# Mutating a minibinder against a SPOR domain-containing protein from Burkholderiales

Target sequence: MPDASGPRTCWQANGFTEAQAELLRAELALLGLPASRWQLNEVRSAGRWIVYMGRYDNEAQLERKKVELREIGVSFRDVSSNGLAPGLALGTYSNEAAAQQAREEVERRGVRTAKVAQERAESVSFTLRLPGITSAQRAAIDNLGDAMAGKSLRACN

Starting binder: NEREELEEELRQLLRQYQDLMFRLRQQFFQQLERQQGQGGEYYQQQGFQAAQAQFGGQQYEFDEKDYQARLQTRQRILELLRELQ

Predicted complex (target, then binder):
């Protein structure tokens, strides 16, 4: 166990896959930190489905479409996703079926060019949290090498 | 397909790695018990943390086959993780 003396501070690293986290968990267990000093927490990000219009060639085309949508009372927001911008989302949903139903509803209101798109896939990642470790213990974790999957420790919130 | 085969290999290796690490921890605690005469009582009272700090975390006397299996399995897991990224 690295030297336990000295001030204790909080560190974290985000973005491990499940397989990366499983390897890291085994490494931390042999390193010998007490279980209260580390956590590998699952973080779920919900998928995001939209009723989508785009991809537009320029801002003038985008703005003209916004005017058309305001005239018929259809709500929208800009889409910033790399594969979908410039474009508009006419509604945001947690699953494909809800987005498809909404697409059909806007079609009945005169929007015939919208389609269902996935703005963000559902994902699971793991966060390593080290709520009270010394600088020596932090260095020991940095020395795990490739088990850290290229992630660097950052101070907690 | 090829990706699915690699993912299955990774799952099997991760399970094997957990078993190897469990055996290595047992060997570490057996070394603590052998020291229980003159210095071992101190480490038993201080627990795994203090023993790790005293040995530098990498100075254990492990069974050579288990240690080599750990290195080989770790290396293959890391290769698969990189390939499947």
């Amino acid at each position: 166990m690295p030297d336990a003396s000295g001030p204790r501070t909080c560190w974290q690293a985000n973005g491990f896959t499940e397989a990366q986290a499983e390897l890291l968990r085994a490494e931390l267990a042999l390193l010998g930190l007490p279980a209260s000093r580390w956590q590998l927490n699952e973080v779920r990000s919900a998928g995001r489905w939209i009723v989508y219009m785009g991809r537009y060639d320029n801002e003038a085309q985008l703005e003209r479409k916004k005017v058309e949508l305001r005239e018929i009372g259809v709500s929208f927001r800009d889409v910033s996703s790399n594969g979908l911008a410039p474009g508009l989302a006419l509604g945001t949903y947690s699953n494909e079926a809800a987005a498809q139903q909404a697409r059909e509803e806007v079609e009945r209101r005169g929007v015939r060019t919208a389609k269902v798109a996935q703005e963000r896939a559902e994902s699971v990642s793991f966060t390593l949290r080290l709520p009270g470790i010394t600088s020596a213990q932090r260095a020991a974790i940095d020395n795990l090498g490739d088990a850290m999957a290229g992630k660097s420790l950052r101070a907690c919130n | 397909n090829e990706r699915e085969e690699l993912e299955e290999e990774l799952r099997q290796l991760l399970r094997q790695y957990q078993d190897l690490m469990f055996r290595l921890r047992q060997q570490f605690f057996q070394q603590l018990e052998r020291q229980q005469g003159q210095g071992g009582e101190y480490y038993q009272q201080q627990g795994f943390q203090a023993a790790q700090a005293q040995f530098g975390g990498q100075q254990y006397e492990f069974d050579e086959k288990d240690y080599q299996a750990r290195l080989q399995t770790r290396q293959r897991i890391l290769e698969l993780l990189r390939e499947l990224q």

All structures and binding effects here are computed predictions, not experimental measurements.

## Trial 1

True or false: the binder with Leu14→Met, Tyr17→His and Leu78→Trp is predicted to bind about as well as the starting design? False; it fares far worse, and the start remains the running best.

All three original side chains rest against target Leu23, and binder Tyr17 also hydrogen-bonds to target Glu27. The variant cannot be placed reliably, so its contacts are unknown.

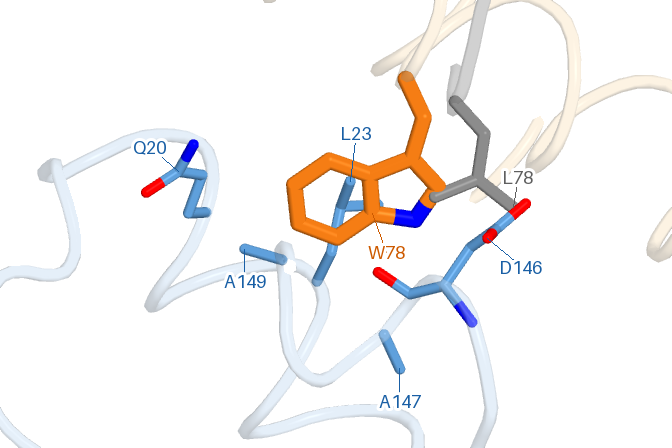
Leu78→Trp near target Leu23 and Asp146, with the old side chain gray, the new one orange and target residues blue. Throughout, dashed lines are the polar contacts of just the one model drawn; only those that persist from model to model count as bonds in the text.

## Trial 2

Would Phe48→Trp, Gln52→Met and Arg70→Lys be a gain or a loss for predicted binding? A loss, so they are dropped.

The binder shifts, and Trp48 settles against target Leu30, which phenylalanine only grazes. Met52 makes no lasting contact, and Lys70 loses arginine's salt bridge to target Glu27. Positive charge alone may not preserve that bridge.

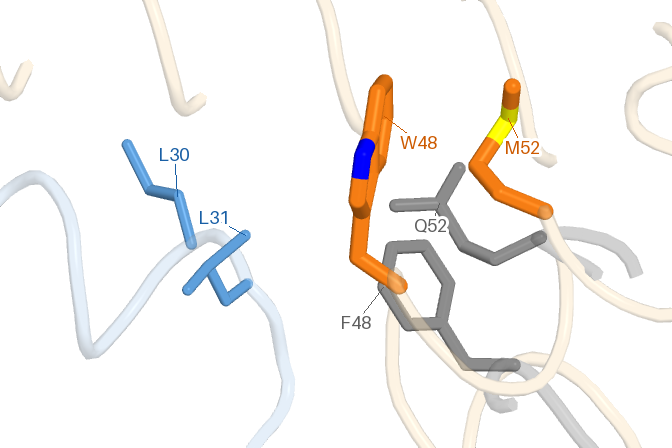
Phe48→Trp and Gln52→Met near target Leu30 and Leu31, with the old binder laid onto the new pose.

## Trial 3

Is the Leu10→Val, Ile77→Leu and Gln85→Asn variant expected to bind less or more avidly than the running best? Less avidly, and it is set aside.

Binder positions 10 and 85 only brush the target before and after. Ile77 sits against target Leu23, whereas Leu77 scarcely reaches it, suggesting that side-chain shape matters here.

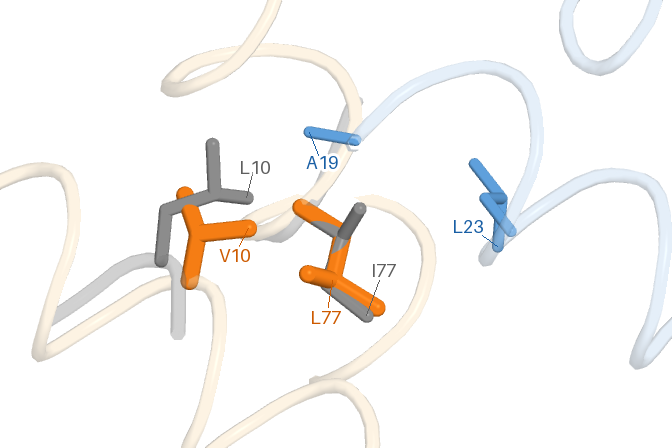
Ile77→Leu and Leu10→Val near target Ala19 and Leu23.

## Trial 4

Do Tyr17→Phe, Gln52→Met and Arg74→Asn enhance predicted binding? No, they reduce it greatly.

No dependable complex emerges. Phenylalanine lacks the hydroxyl for Tyr17's hydrogen bond to target Glu27, and neutral asparagine cannot replace Arg74's salt bridge to that residue. Either loss could contribute.

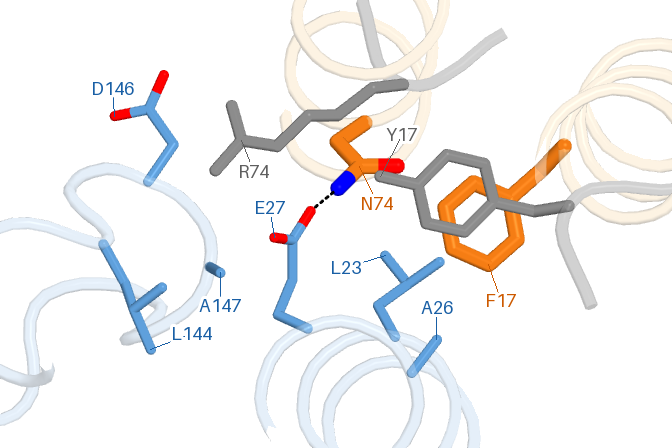
Arg74→Asn and Tyr17→Phe near target Leu23, Glu27 and Leu144.

## Trial 5

True or false: Leu14→Thr, Arg25→Met and Ala50→Ile leave modelled binding about the same? False; it is much weaker, so the start still leads.

Leu14, in the binder's first helix, lies against target Ala19, Glu22 and Leu23. Smaller, more polar threonine may cover this patch poorly, although the variant's placement is uncertain.

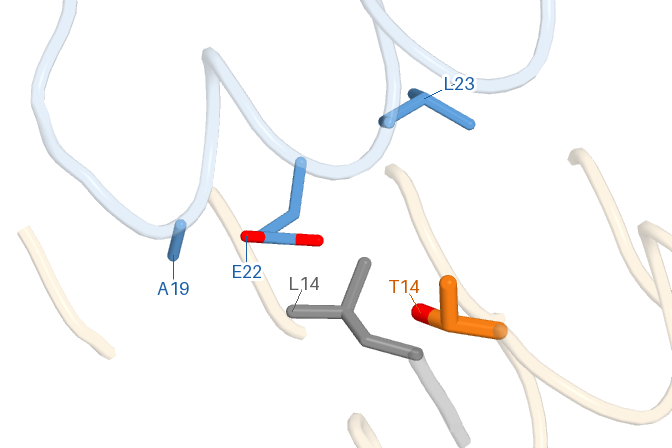
Leu14→Thr near target Ala19, Glu22 and Leu23.

## Trial 6

Would Phe28→Met, Ala50→Thr and Lys65→Ser be a gain or a loss for computed binding? A gain, and all three enter the running best.

The binder repositions, and Met28 in its first helix meets target Leu30, whereas Phe28 has no stable contact. Binder positions 50 and 65 still lack steady partners. Flexible, hydrophobic methionine plausibly helps by covering the leucine, but its effect is not isolated.

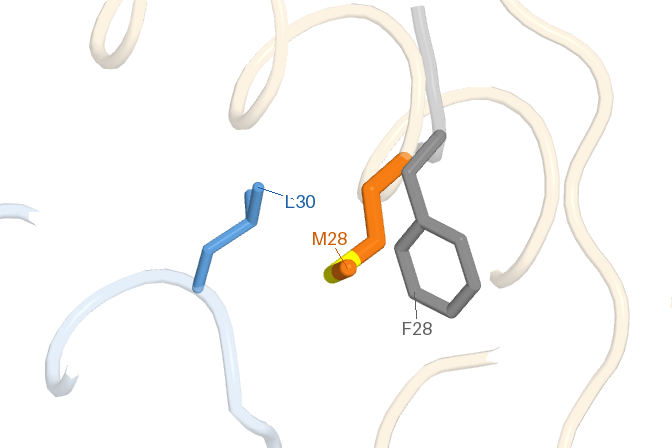
Phe28→Met near target Leu30.

## Trial 7

With Gln18→Arg, Met28→Phe and Arg70→Tyr, is the binder predicted to bind less or more avidly? Far less avidly.

In the running best, Gln18 hydrogen-bonds to the backbone of target Glu22, Met28 covers target Leu30, and Arg70 pairs with target Glu27. The mutations put all three interactions at risk, and no trustworthy arrangement is found.

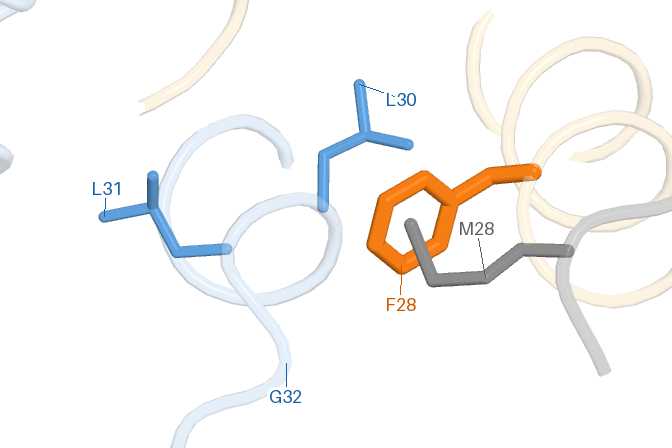
Met28→Phe near target Leu30, Leu31 and Gly32.

## Trial 8

Do Phe55→Leu, Arg74→Ile and Leu78→Ile enhance modelled binding? No, it falls sharply.

Arg74, in the binder's third helix, forms a salt bridge with target Glu27 and a hydrogen bond to the backbone of target Leu144. An isoleucine side chain can make neither, which may be why the variant finds no convincing fit.

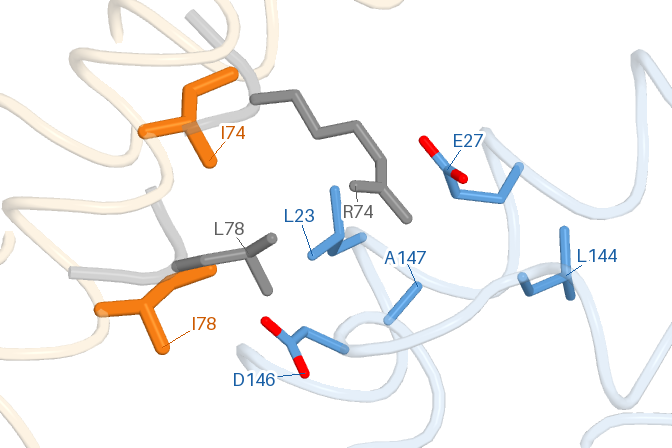
Arg74→Ile and Leu78→Ile near target Leu23, Glu27 and Asp146, with the variant laid onto the earlier pose.

## Trial 9

True or false: the Leu10→Pro, Gln18→Asn and Phe55→Leu variant roughly matches the running best in predicted binding? False; it is far worse.

Its contacts cannot be assigned. Proline could distort the binder's first helix, shorter Asn18 might miss the backbone of target Glu22, and Leu55 might cover target Leu30 less fully than phenylalanine.

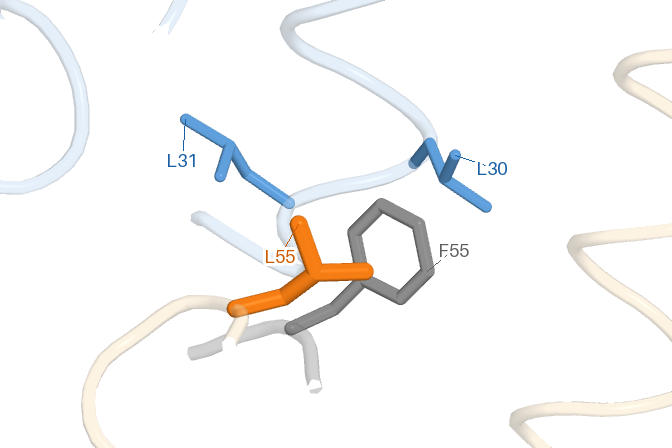
Phe55→Leu near target Leu30 and Leu31.

## Trial 10

Would Tyr17→Asp, Phe55→Leu and Leu81→Ala be a gain or a loss for expected binding? A large loss.

The bound geometry is unresolved. Aspartate replaces a ring lying on target Leu23 and Ala26 with a charge that may repel target Glu27. Alanine removes most of a side chain that meets target Ala19 and Gln20.

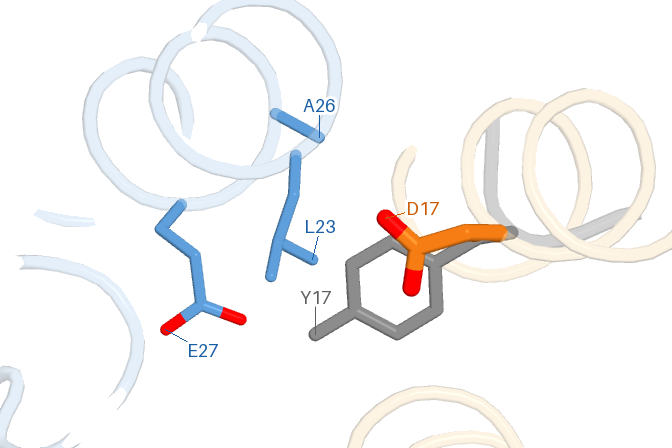
Tyr17→Asp near target Leu23, Ala26 and Glu27, overlaid on the earlier pose.

## Trial 11

Is the Leu14→Phe, Tyr17→Arg and Arg82→Met variant computed to bind less or more avidly? Much less avidly.

Arg17 might seem a match for target Glu27, but it sacrifices tyrosine's aromatic surface, while Met82 cannot keep arginine's salt bridge to target Asp146. Without a reliable structure, the cause stays open.

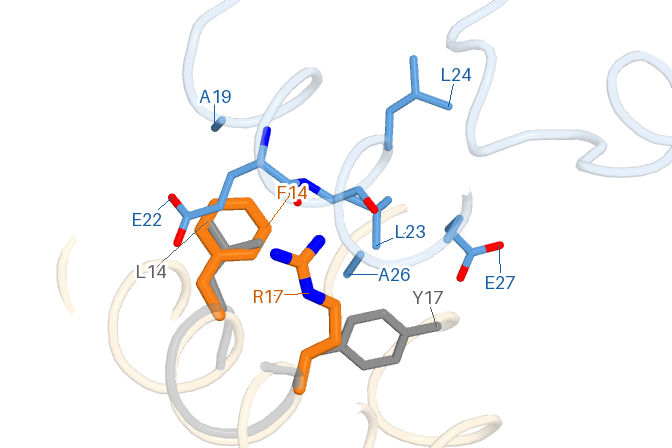
Tyr17→Arg and Leu14→Phe near target Glu22, Leu23 and Glu27, overlaid on the earlier pose.

## Trial 12

Do Leu14→Phe, Arg25→Ala and Phe55→Tyr enhance predicted binding? No, they weaken it greatly.

Phe14 keeps target Glu22 and Leu23 but loses Ala19. Binder Arg25 lies across target Ala29 and Leu30, whereas alanine only skims Leu30. Tyr55 retains phenylalanine's contact with that leucine. Thinner coverage of the target helix may explain the drop.

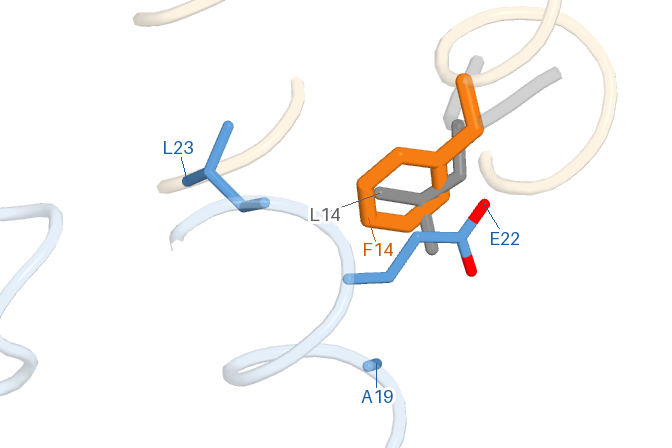
Leu14→Phe near target Ala19, Glu22 and Leu23.

## Trial 13

True or false: Met28→Gln, Arg74→Tyr and Leu81→Tyr leave computed binding about equal? False; it is far poorer.

Glutamine makes a partner of target Leu30 polar, and Tyr74 cannot form a salt bridge with target Glu27. The variant's position is too uncertain to show whether Tyr81 keeps leucine's contacts with target Ala19 and Gln20.

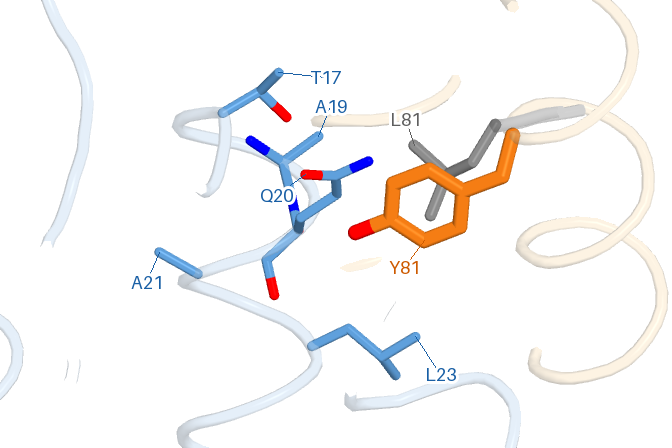
Leu81→Tyr near target Ala19, Gln20 and Leu23.

## Trial 14

Would Gln18→Tyr, Met21→Val and Ile77→Trp be a gain or a loss for predicted binding? A large loss.

Tyr18 keeps the backbone bond to target Glu22 and picks up target Ala26, which Val21 gives up. Trp77 adds target Glu22, and binder Arg25 gains a backbone bond to target Ala29. However, binder Leu14 loses target Ala19 and Leu23, perhaps crowded out by tryptophan.

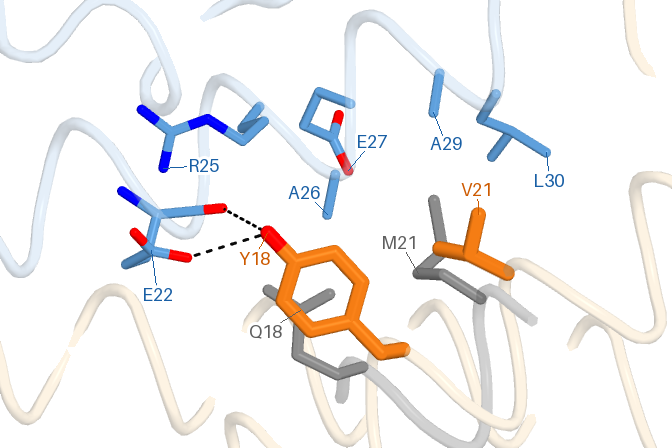
Met21→Val and Gln18→Tyr near target Glu22, Ala26 and Leu30.

## Trial 15

With Tyr17→Val, Gln18→Arg and Leu78→Met, is the binder expected to bind less or more avidly? Far less avidly.

Val17 keeps target Ala26 but loses Leu23 and Glu27. Arg18 loses the bond to target Glu22, and binder Leu81 leaves target Ala19 and Gln20. New contacts, including Met78 with target Ala147, apparently cannot compensate.

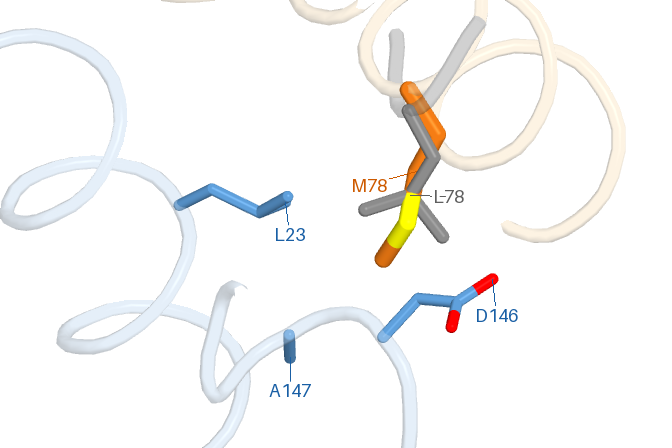
Leu78→Met near target Leu23, Asp146 and Ala147.

## Trial 16

Do Met28→Ile, Gly57→Met and Arg74→Val enhance modelled binding? No, it drops steeply.

No credible placement results. Valine cannot reproduce Arg74's polar bonds to target Glu27 and Leu144, a likely cost, and shorter Ile28 may reach target Leu30 less easily.

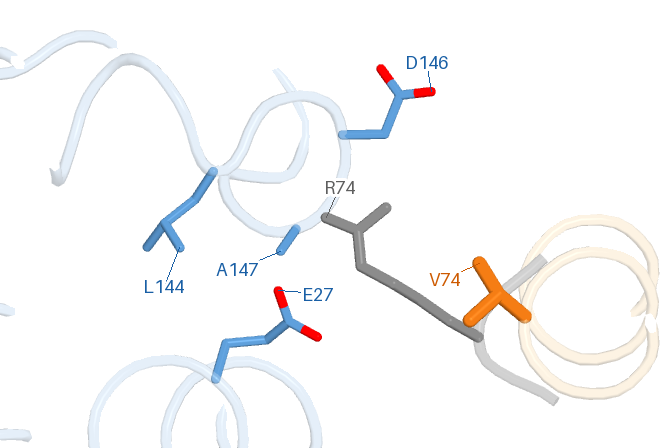
Arg74→Val near target Glu27 and Leu144, overlaid on the earlier pose.

## Trial 17

True or false: Gly56→Ala, Arg70→Asn and Leu78→Glu make little difference to predicted binding? False; it is much worse, and the trial 6 design remains the running best.

Asn70 lacks the charge that pairs with target Glu27. Glu78 puts an acid where leucine meets target Leu23 and Asp146, possibly causing repulsion, though the new geometry is uncertain.

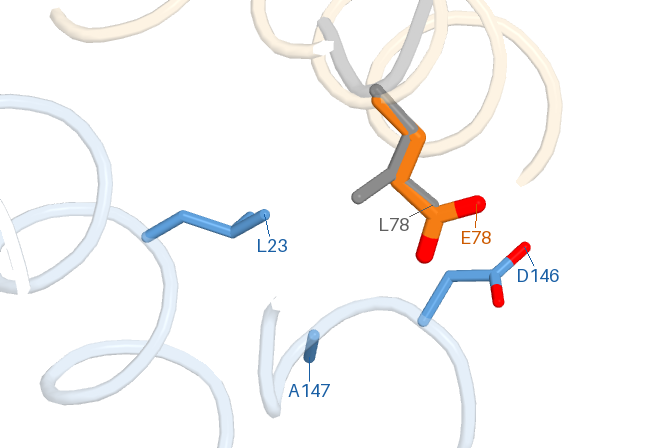
Leu78→Glu near target Leu23 and Asp146, overlaid on the earlier pose.

## Trial 18

Would Met21→Val, Gln38→Glu and Leu81→Phe be a gain or a loss for predicted binding? A gain, and all three are kept.

Phe81 retains target Ala19 and Gln20 and also reaches Leu23, plausibly extending the hydrophobic interface. Val21 keeps target Leu30 but loses Ala26, while Glu38, in a binder loop, has no lasting contact. Binder Arg25 gains a hydrogen bond to the backbone of target Ala29. No single mutation can take the credit.

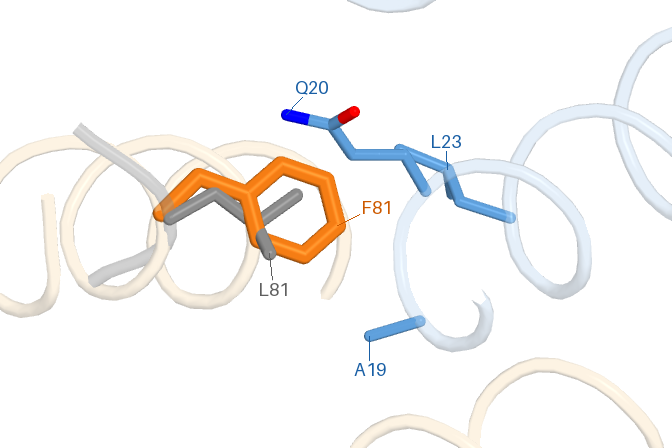
Leu81→Phe near target Ala19, Gln20 and Leu23.

## What this target wants from a binder

The trial 18 design is the overall best, with far better predicted binding than the start. It carries Met21→Val, Phe28→Met, Gln38→Glu, Ala50→Thr, Lys65→Ser and Leu81→Phe.

Final binder: NEREELEEELRQLLRQYQDLVFRLRQQMFQQLERQQGEGGEYYQQQGFQTAQAQFGGQQYEFDESDYQARLQTRQRILELFRELQ

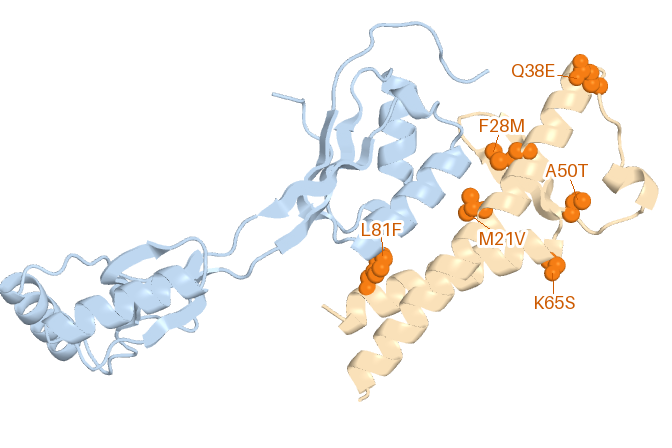
The final complex, with the target pale blue, the binder pale orange and side chains that differ from the start as orange spheres.

The predictions favor hydrophobic cover for two leucines on one target helix. Binder Leu14, Tyr17, Ile77, Leu78 and Phe81 surround target Leu23, while binder Val21, Leu24, Met28 and Phe55 gather around target Leu30.

They also favor polar partners for target Glu27: a hydrogen bond from binder Tyr17 and salt bridges from Arg70 and Arg74. Binder Gln18, Arg25 and Arg74 add hydrogen bonds to the target backbone at Glu22, Ala29 and Leu144, respectively.

The predictions argue against replacing binder Leu14, Tyr17, Gln18, Phe55, Arg70, Arg74, Ile77 or Leu78, and against placing acids beside target Glu27 or Asp146. Because every trial combines mutations, these preferences for individual positions remain inferences.